A phenylalanine in a surface loop, with methionine and proline nearby and acidic residues on either side, marks the site examined here on a bacterial ChrR-like cupin domain-containing protein.

Target sequence: MTVMNVLEKTLRTSFGEIENVNSNLLDWQEVDGQPGNYIKVLTVDEKRHRVDFLFRQDPHKEFAKHNHRCTAVALTLEGLWGYREGDEMHFPGTFSYEPPGSAHTPYSSEQGMTVYASFQGTGPEMLDILDEDDNVVDTLTLDFFKQYYQP

Starting 90-residue minibinder: MKEKLEEAKKILEKVLEAIGDKDADARKEAKSILKKIDELMERGGNREGVETVLKIAAQFIKVNAEKIKDEKEKKKWEEYLRKLEEIRRR

Predicted structure:
Amino acid sequence: MTVMNVLEKTLRTSFGEIENVNSNLLDWQEVDGQPGNYIKVLTVDEKRHRVDFLFRQDPHKEFAKHNHRCTAVALTLEGLWGYREGDEMHFPGTFSYEPPGSAHTPYSSEQGMTVYASFQGTGPEMLDILDEDDNVVDTLTLDFFKQYYQP
Amino acid sequence: MKEKLEEAKKILEKVLEAIGDKDADARKEAKSILKKIDELMERGGNREGVETVLKIAAQFIKVNAEKIKDEKEKKKWEEYLRKLEEIRRR
Repeated sequence: MTVMNVLEKTLRTSFGEIENVNSNLLDWQEVDGQPGNYIKVLTVDEKRHRVDFLFRQDPHKEFAKHNHRCTAVALTLEGLWGYREGDEMHFPGTFSYEPPGSAHTPYSSEQGMTVYASFQGTGPEMLDILDEDDNVVDTLTLDFFKQYYQP
Repeated sequence: MKEKLEEAKKILEKVLEAIGDKDADARKEAKSILKKIDELMERGGNREGVETVLKIAAQFIKVNAEKIKDEKEKKKWEEYLRKLEEIRRR
């Protein structure tokens, strides 16, 4: 047993308030109500109203139109995806900044997509799910993401 | 790097022509890849940027070729893929 083998098999370690997680040991979990959309919750910081996660869409999938109640960012790791409302598609290496008030509908190409995402709010509300008439039909909070946390 | 991008662009232009108006999503994807290639050629893309766009282009052709029913047309797309993979390996 080498040090490298032990670290590869350790899901989480910590040093004070510093946390490390090996995302390769997390399972992708399908997001309730969003077929073909998956997350791996990396960290949840309730005090600072923050969640960091990996997000994946199977080919030709959408996540419901939503408006963030937090500042959201994403770094594209794999695949090709875009917003239904926009004309550009995002390649690996693309960093996306999604401030509150910018409603959007993420969708994946034939190649699917994987991003690292971070939500940083001033409160626990992360995003409002919108219907076709832009009415709020649900609000996803930090607690919604905590249900996917794997200790 | 610019020479690889120019060759890849020619392949993608033929792919875009073959798609025509028959598949709006594929057409949008092909145009996005071509636009990125043009940006990298103009700006002088680094090795990682060039490799990324060429990988995305190859995967795009591969996935769409798998959907093609007509064997003669599918073989054309497989030849486009082969040429693009050869560019990537240089």

The binder's second and third helices meet at that phenylalanine, target Phe91. Helix 2 also covers target Met89, while helix 3 runs past target Pro92, Glu110 and Gln111. All structures and effects on binding described here are computed, not measured. Each step alters the template, meaning the best design so far.

## Step 1: Positions 32 and 35

Together, p.Ser32Asp and p.Lys35Ile in helix 2 are predicted to impair binding. In the template, Ser32 rests against target Met89 and Lys35 forms a salt bridge with target Glu88. The variant cannot be placed reliably, but adding an acid and removing a base near an acidic loop plausibly causes repulsion.

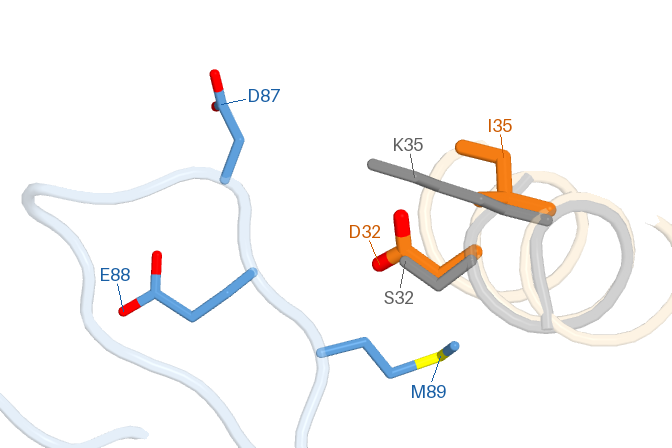
Changes p.Ser32Asp and p.Lys35Ile, with old side chains gray, new ones orange and target Asp87, Glu88 and Met89 blue. Each close-up shows one of several predicted models, with close polar atoms joined by dashes; the text follows the consensus of the predictions, so the two can differ.

## Step 2: Position 29

The change p.Glu29Tyr is predicted to improve binding greatly. Tyr29 in helix 2 keeps the glutamate's contacts with target Met89 and Ser109 and extends to target Leu80 and Glu110. Binder Phe60 now also meets Glu110, which loses its salt bridge to binder Lys67. A neutral ring probably suits this partly hydrophobic, partly acidic surface better than a carboxylate. The change enters the template.

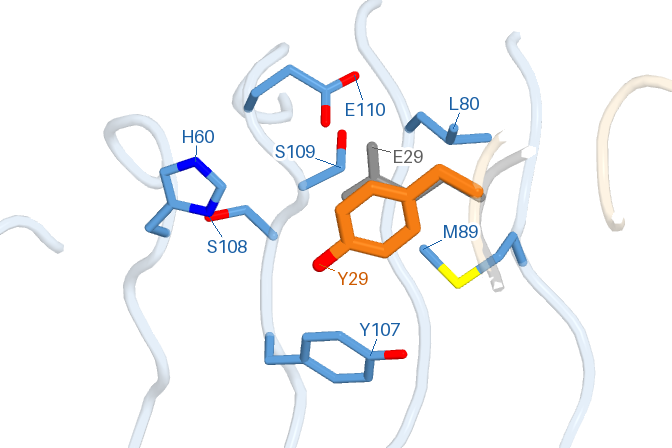
The p.Glu29Tyr change among target Leu80, Met89, Ser109 and Glu110.

## Step 3: Positions 1 and 28

With p.Met1Leu and p.Lys28Tyr, binding is predicted to improve. Position 28 in helix 2 trades a hydrogen bond to target Tyr107 for one to the backbone of target Asp87, and its ring lies against target Met89. Binder Lys35 loses its salt bridge. Position 1 has no lasting target contact either way, so Tyr28 is the likelier contributor, though it is not tested alone. Both changes are kept.

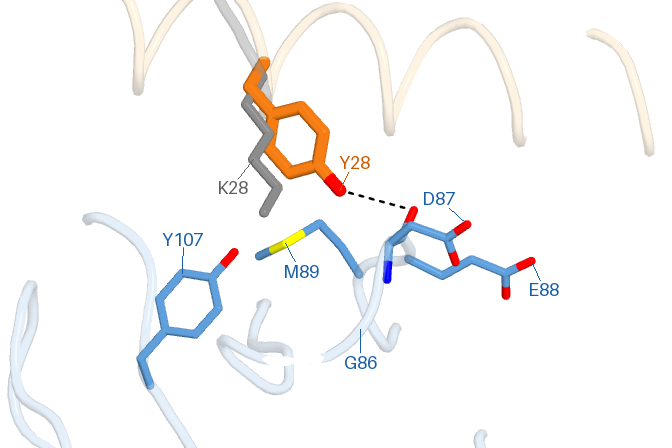
The p.Lys28Tyr change beside target Asp87, Met89 and Tyr107.

## Step 4: Positions 56 and 67

The helix 3 pair p.Ile56Glu and p.Lys67Arg is predicted to impair binding severely. Ile56 nestles among target Gly79, Phe91, Pro92 and Gln111, whereas Lys67 only grazes target His60. No dependable complex emerges for the variant. Burying a charge in the largely nonpolar patch is a likely cost, although Arg67 may contribute.

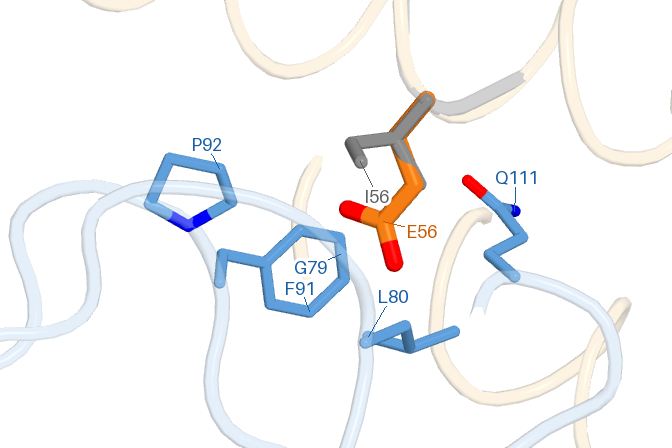
The p.Ile56Glu change overlaid on the template's pose, near target Phe91, Pro92 and Gln111.

## Step 5: Positions 56 and 60

Combining p.Ile56Val with p.Phe60His is predicted to improve binding. Val56 retains target Phe91 and Pro92 and the backbone hydrogen bond to target Gln111, while its other packing shifts from target Gly79 and Gln111 to Leu80. Binder His60 hydrogen-bonds to target Glu110, which the phenylalanine merely leaned on, and binder Asn64 does likewise. Polar partners may satisfy that carboxylate better, but the changes' effects cannot be separated. Both pass into the template.

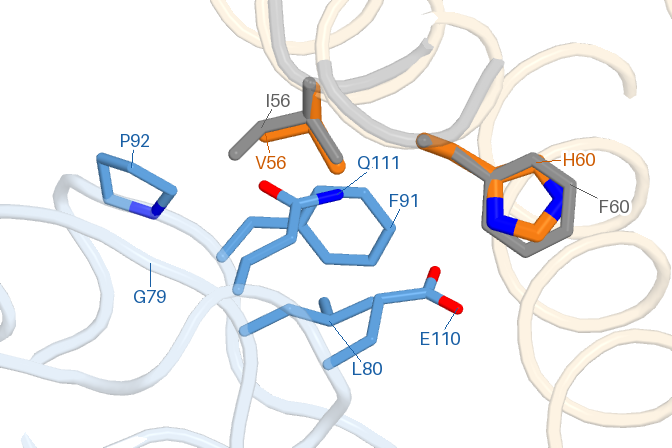
Changes p.Ile56Val and p.Phe60His with target Leu80, Phe91, Pro92 and Glu110.

## Step 6: Positions 29 and 53

Introducing p.Tyr29Leu and p.Val53Tyr is predicted to impair binding sharply. Leu29 touches the tyrosine's partners plus target Leu80, and Tyr53 in helix 3 presses on target Phe91, which valine hardly reached. These contacts do not explain the loss.

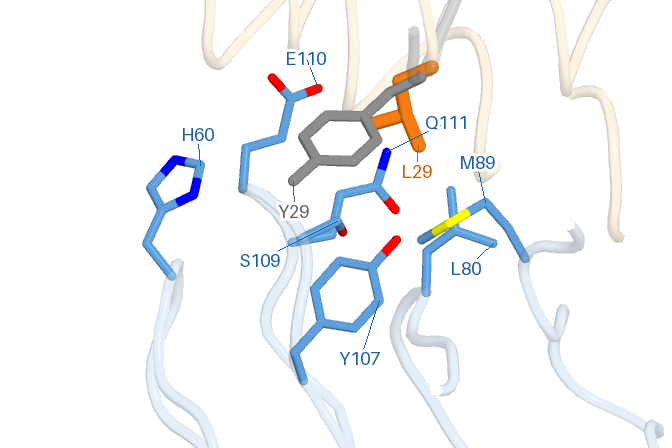
The p.Tyr29Leu change among target Leu80, Met89, Ser109 and Glu110.

## Step 7: Positions 36 and 59

Changes p.Lys36Glu and p.Gln59Tyr are predicted to impair binding greatly. The template sets Lys36 of helix 2 against target Phe91 and Gln59 of helix 3 against target Gln111. The variant's placement is uncertain, leaving charge reversal near an acidic site and added bulk as possible causes.

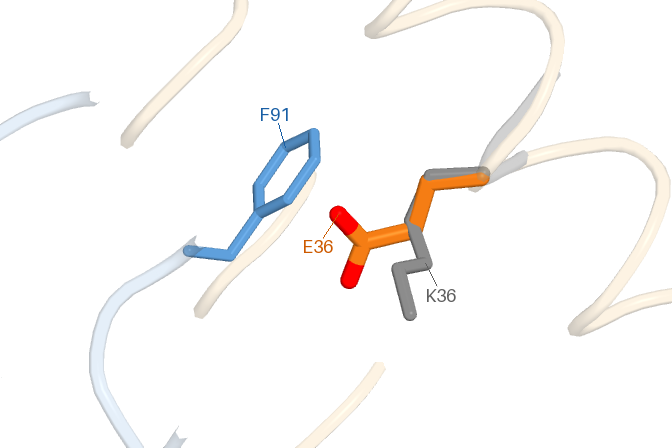
The p.Lys36Glu change superimposed on the template's pose, beside target Phe91.

## Step 8: Position 64

On its own, p.Asn64Leu is predicted to impair binding. Asn64 in helix 3 hydrogen-bonds to target Glu110, whereas leucine finds no stable partner. The amide's bond therefore appears useful, and asparagine stays.

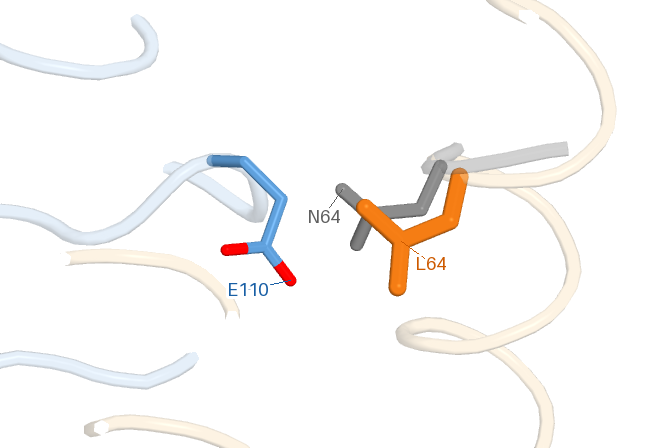
The p.Asn64Leu change near target Glu110.

## Step 9: Position 63

After p.Val63Ser, predicted binding is essentially unchanged. Either side chain sits against target Glu110 from helix 3, although binder Asn64 loses its hydrogen bond in the variant. That bond may be dispensable here, or serine's polarity may compensate. The template retains valine.

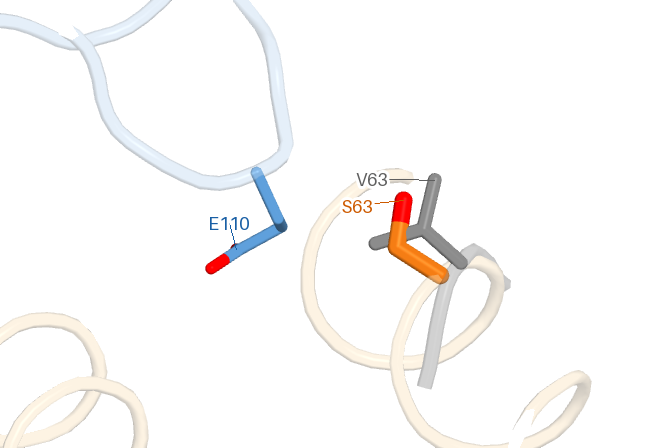
The p.Val63Ser change beside target Glu110.

## Step 10: Position 36

The single change p.Lys36Leu is predicted to impair binding. Leucine still contacts target Phe91, while target Leu80 switches partners from binder Val56 to Tyr29. This rearrangement, or the loss of positive charge facing an acidic target, may outweigh any benefit of a more hydrophobic side chain.

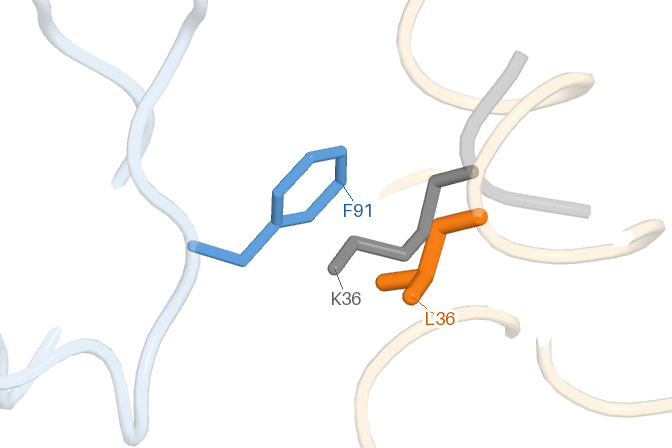
The p.Lys36Leu change beside target Phe91.

## Step 11: Positions 29 and 35

Made together, p.Tyr29Phe and p.Lys35Met are predicted to impair binding. Phe29 preserves the tyrosine's contacts and adds target Tyr107, but binder Asn64 no longer bonds to target Glu110. Neither residue at 35 steadily engages the target. The missing hydroxyl or the missing charge could be responsible.

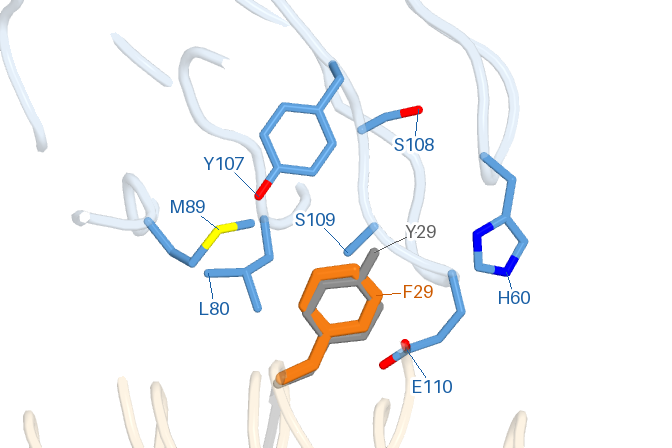
The p.Tyr29Phe change among target Met89, Tyr107, Ser109 and Glu110.

## Step 12: Positions 56 and 59

Pairing p.Val56His with p.Gln59Phe is predicted to impair binding severely. Val56 fits against target Leu80, Phe91 and Pro92, with Gln59 alongside on target Gln111. The variant has no trustworthy bound arrangement. Histidine may be too large and polar for the valine's place, and Phe59 could add crowding.

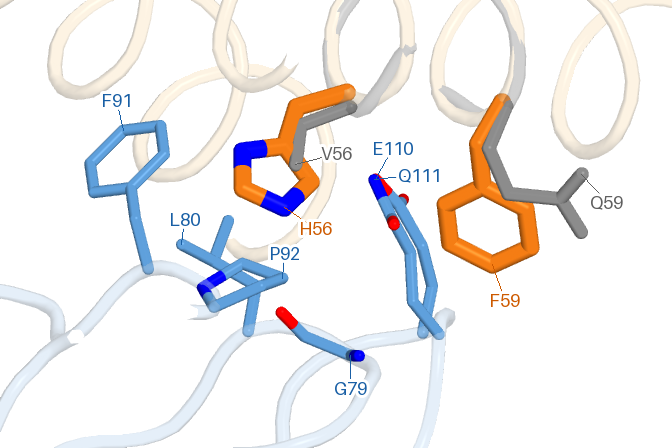
Changes p.Val56His and p.Gln59Phe overlaid on the template's pose, with target Leu80, Phe91, Pro92 and Gln111.

## Step 13: Positions 29 and 63

The combination of p.Tyr29Ala and p.Val63Phe is predicted to impair binding. Ala29 only brushes target Leu80, Met89 and Glu110, and binder Asn64 loses its hydrogen bond. Phe63 spans target Glu110 and Gln111, while binder Ile33 and His60 gain packing on target Leu80 and Glu110, respectively. These additions apparently fail to replace what is lost.

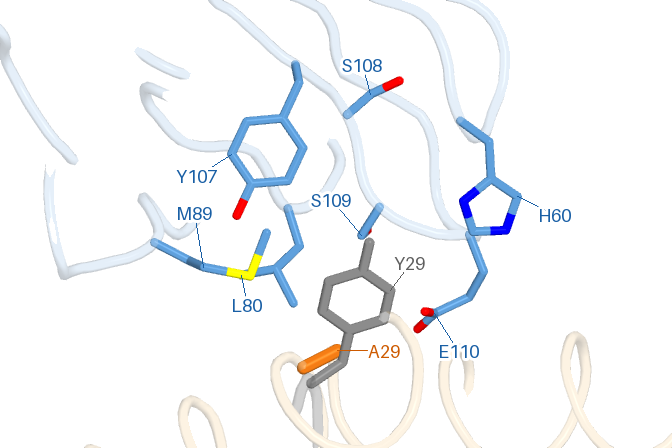
The p.Tyr29Ala change among target Leu80, Met89, Ser109 and Glu110.

## Step 14: Positions 36 and 59

Applying p.Lys36Met and p.Gln59Ser is predicted to impair binding. Met36 still meets target Phe91 and Ser59 still meets target Gln111, so the contacts offer no explanation. A role for the lysine's charge would fit all the replacements tried at 36.

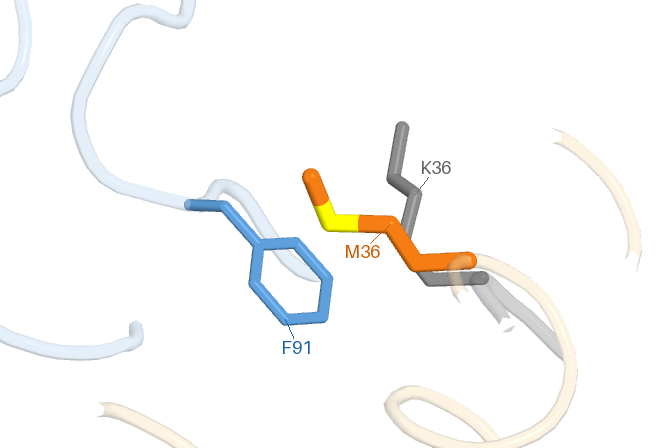
The p.Lys36Met change beside target Phe91.

## Step 15: Positions 29 and 60

Jointly, p.Tyr29His and p.His60Trp are predicted to impair binding. His29 keeps the tyrosine's partners, reaches target Leu80 and hydrogen-bonds to target Glu110, while Trp60 maintains that position's bond to Glu110. The loss is not evident from these contacts, which suggests that hydrogen bonding alone does not ensure a good fit.

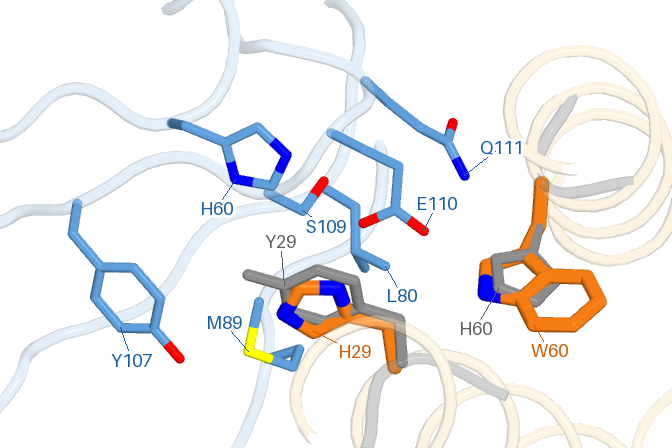
Changes p.Tyr29His and p.His60Trp with target Leu80, Met89, Ser109 and Glu110.

## Step 16: Position 60

By itself, p.His60Arg is predicted to impair binding greatly. Binder His60 hydrogen-bonds to target Glu110, and although arginine could in principle form a salt bridge there, the variant cannot be positioned with confidence. Its long, flexible side chain may fit poorly where a compact ring sits.

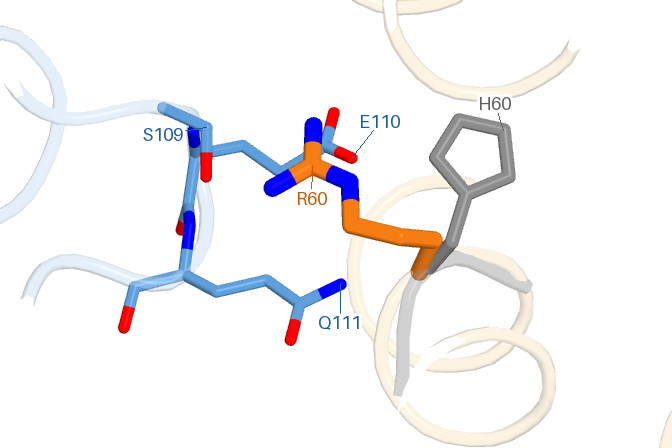
The p.His60Arg change superimposed on the template's pose, near target Ser109, Glu110 and Gln111.

## The resulting design

The best design carries p.Met1Leu, p.Lys28Tyr, p.Glu29Tyr, p.Ile56Val and p.Phe60His, from steps 2, 3 and 5. It is predicted to bind far better than the starting design, with a confidently modelled interface.

Final sequence: LKEKLEEAKKILEKVLEAIGDKDADARYYAKSILKKIDELMERGGNREGVETVLKVAAQHIKVNAEKIKDEKEKKKWEEYLRKLEEIRRR

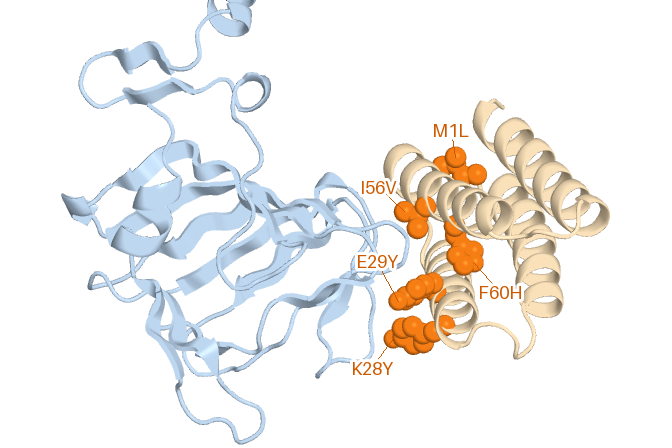
The whole final complex, with the target pale blue, the binder pale orange and side chains that differ from the start as orange spheres.

On binder helix 2, the predictions most clearly favor tyrosine at 29, lying across target Met89, Ser109 and Glu110. They also support tyrosine at 28 by target Asp87 and Met89, and lysine at 36 on target Phe91. Binder Ser32, Ile33 and Thr52 complete the packing over target Met89, Phe91 and Pro92, though none is tested alone.

On helix 3, they favor a small branched hydrophobic residue at 56 against target Leu80, Phe91 and Pro92, glutamine at 59, and compact hydrogen-bond donors, His60 and Asn64, facing target Glu110. Position 63 accepts valine or serine.

The predictions argue against leucine at 36 or 64 and arginine at 60. On the weaker evidence of paired changes, they also disfavor acids at 32, 36 or 56 and bulky rings at 53, 56 or 59.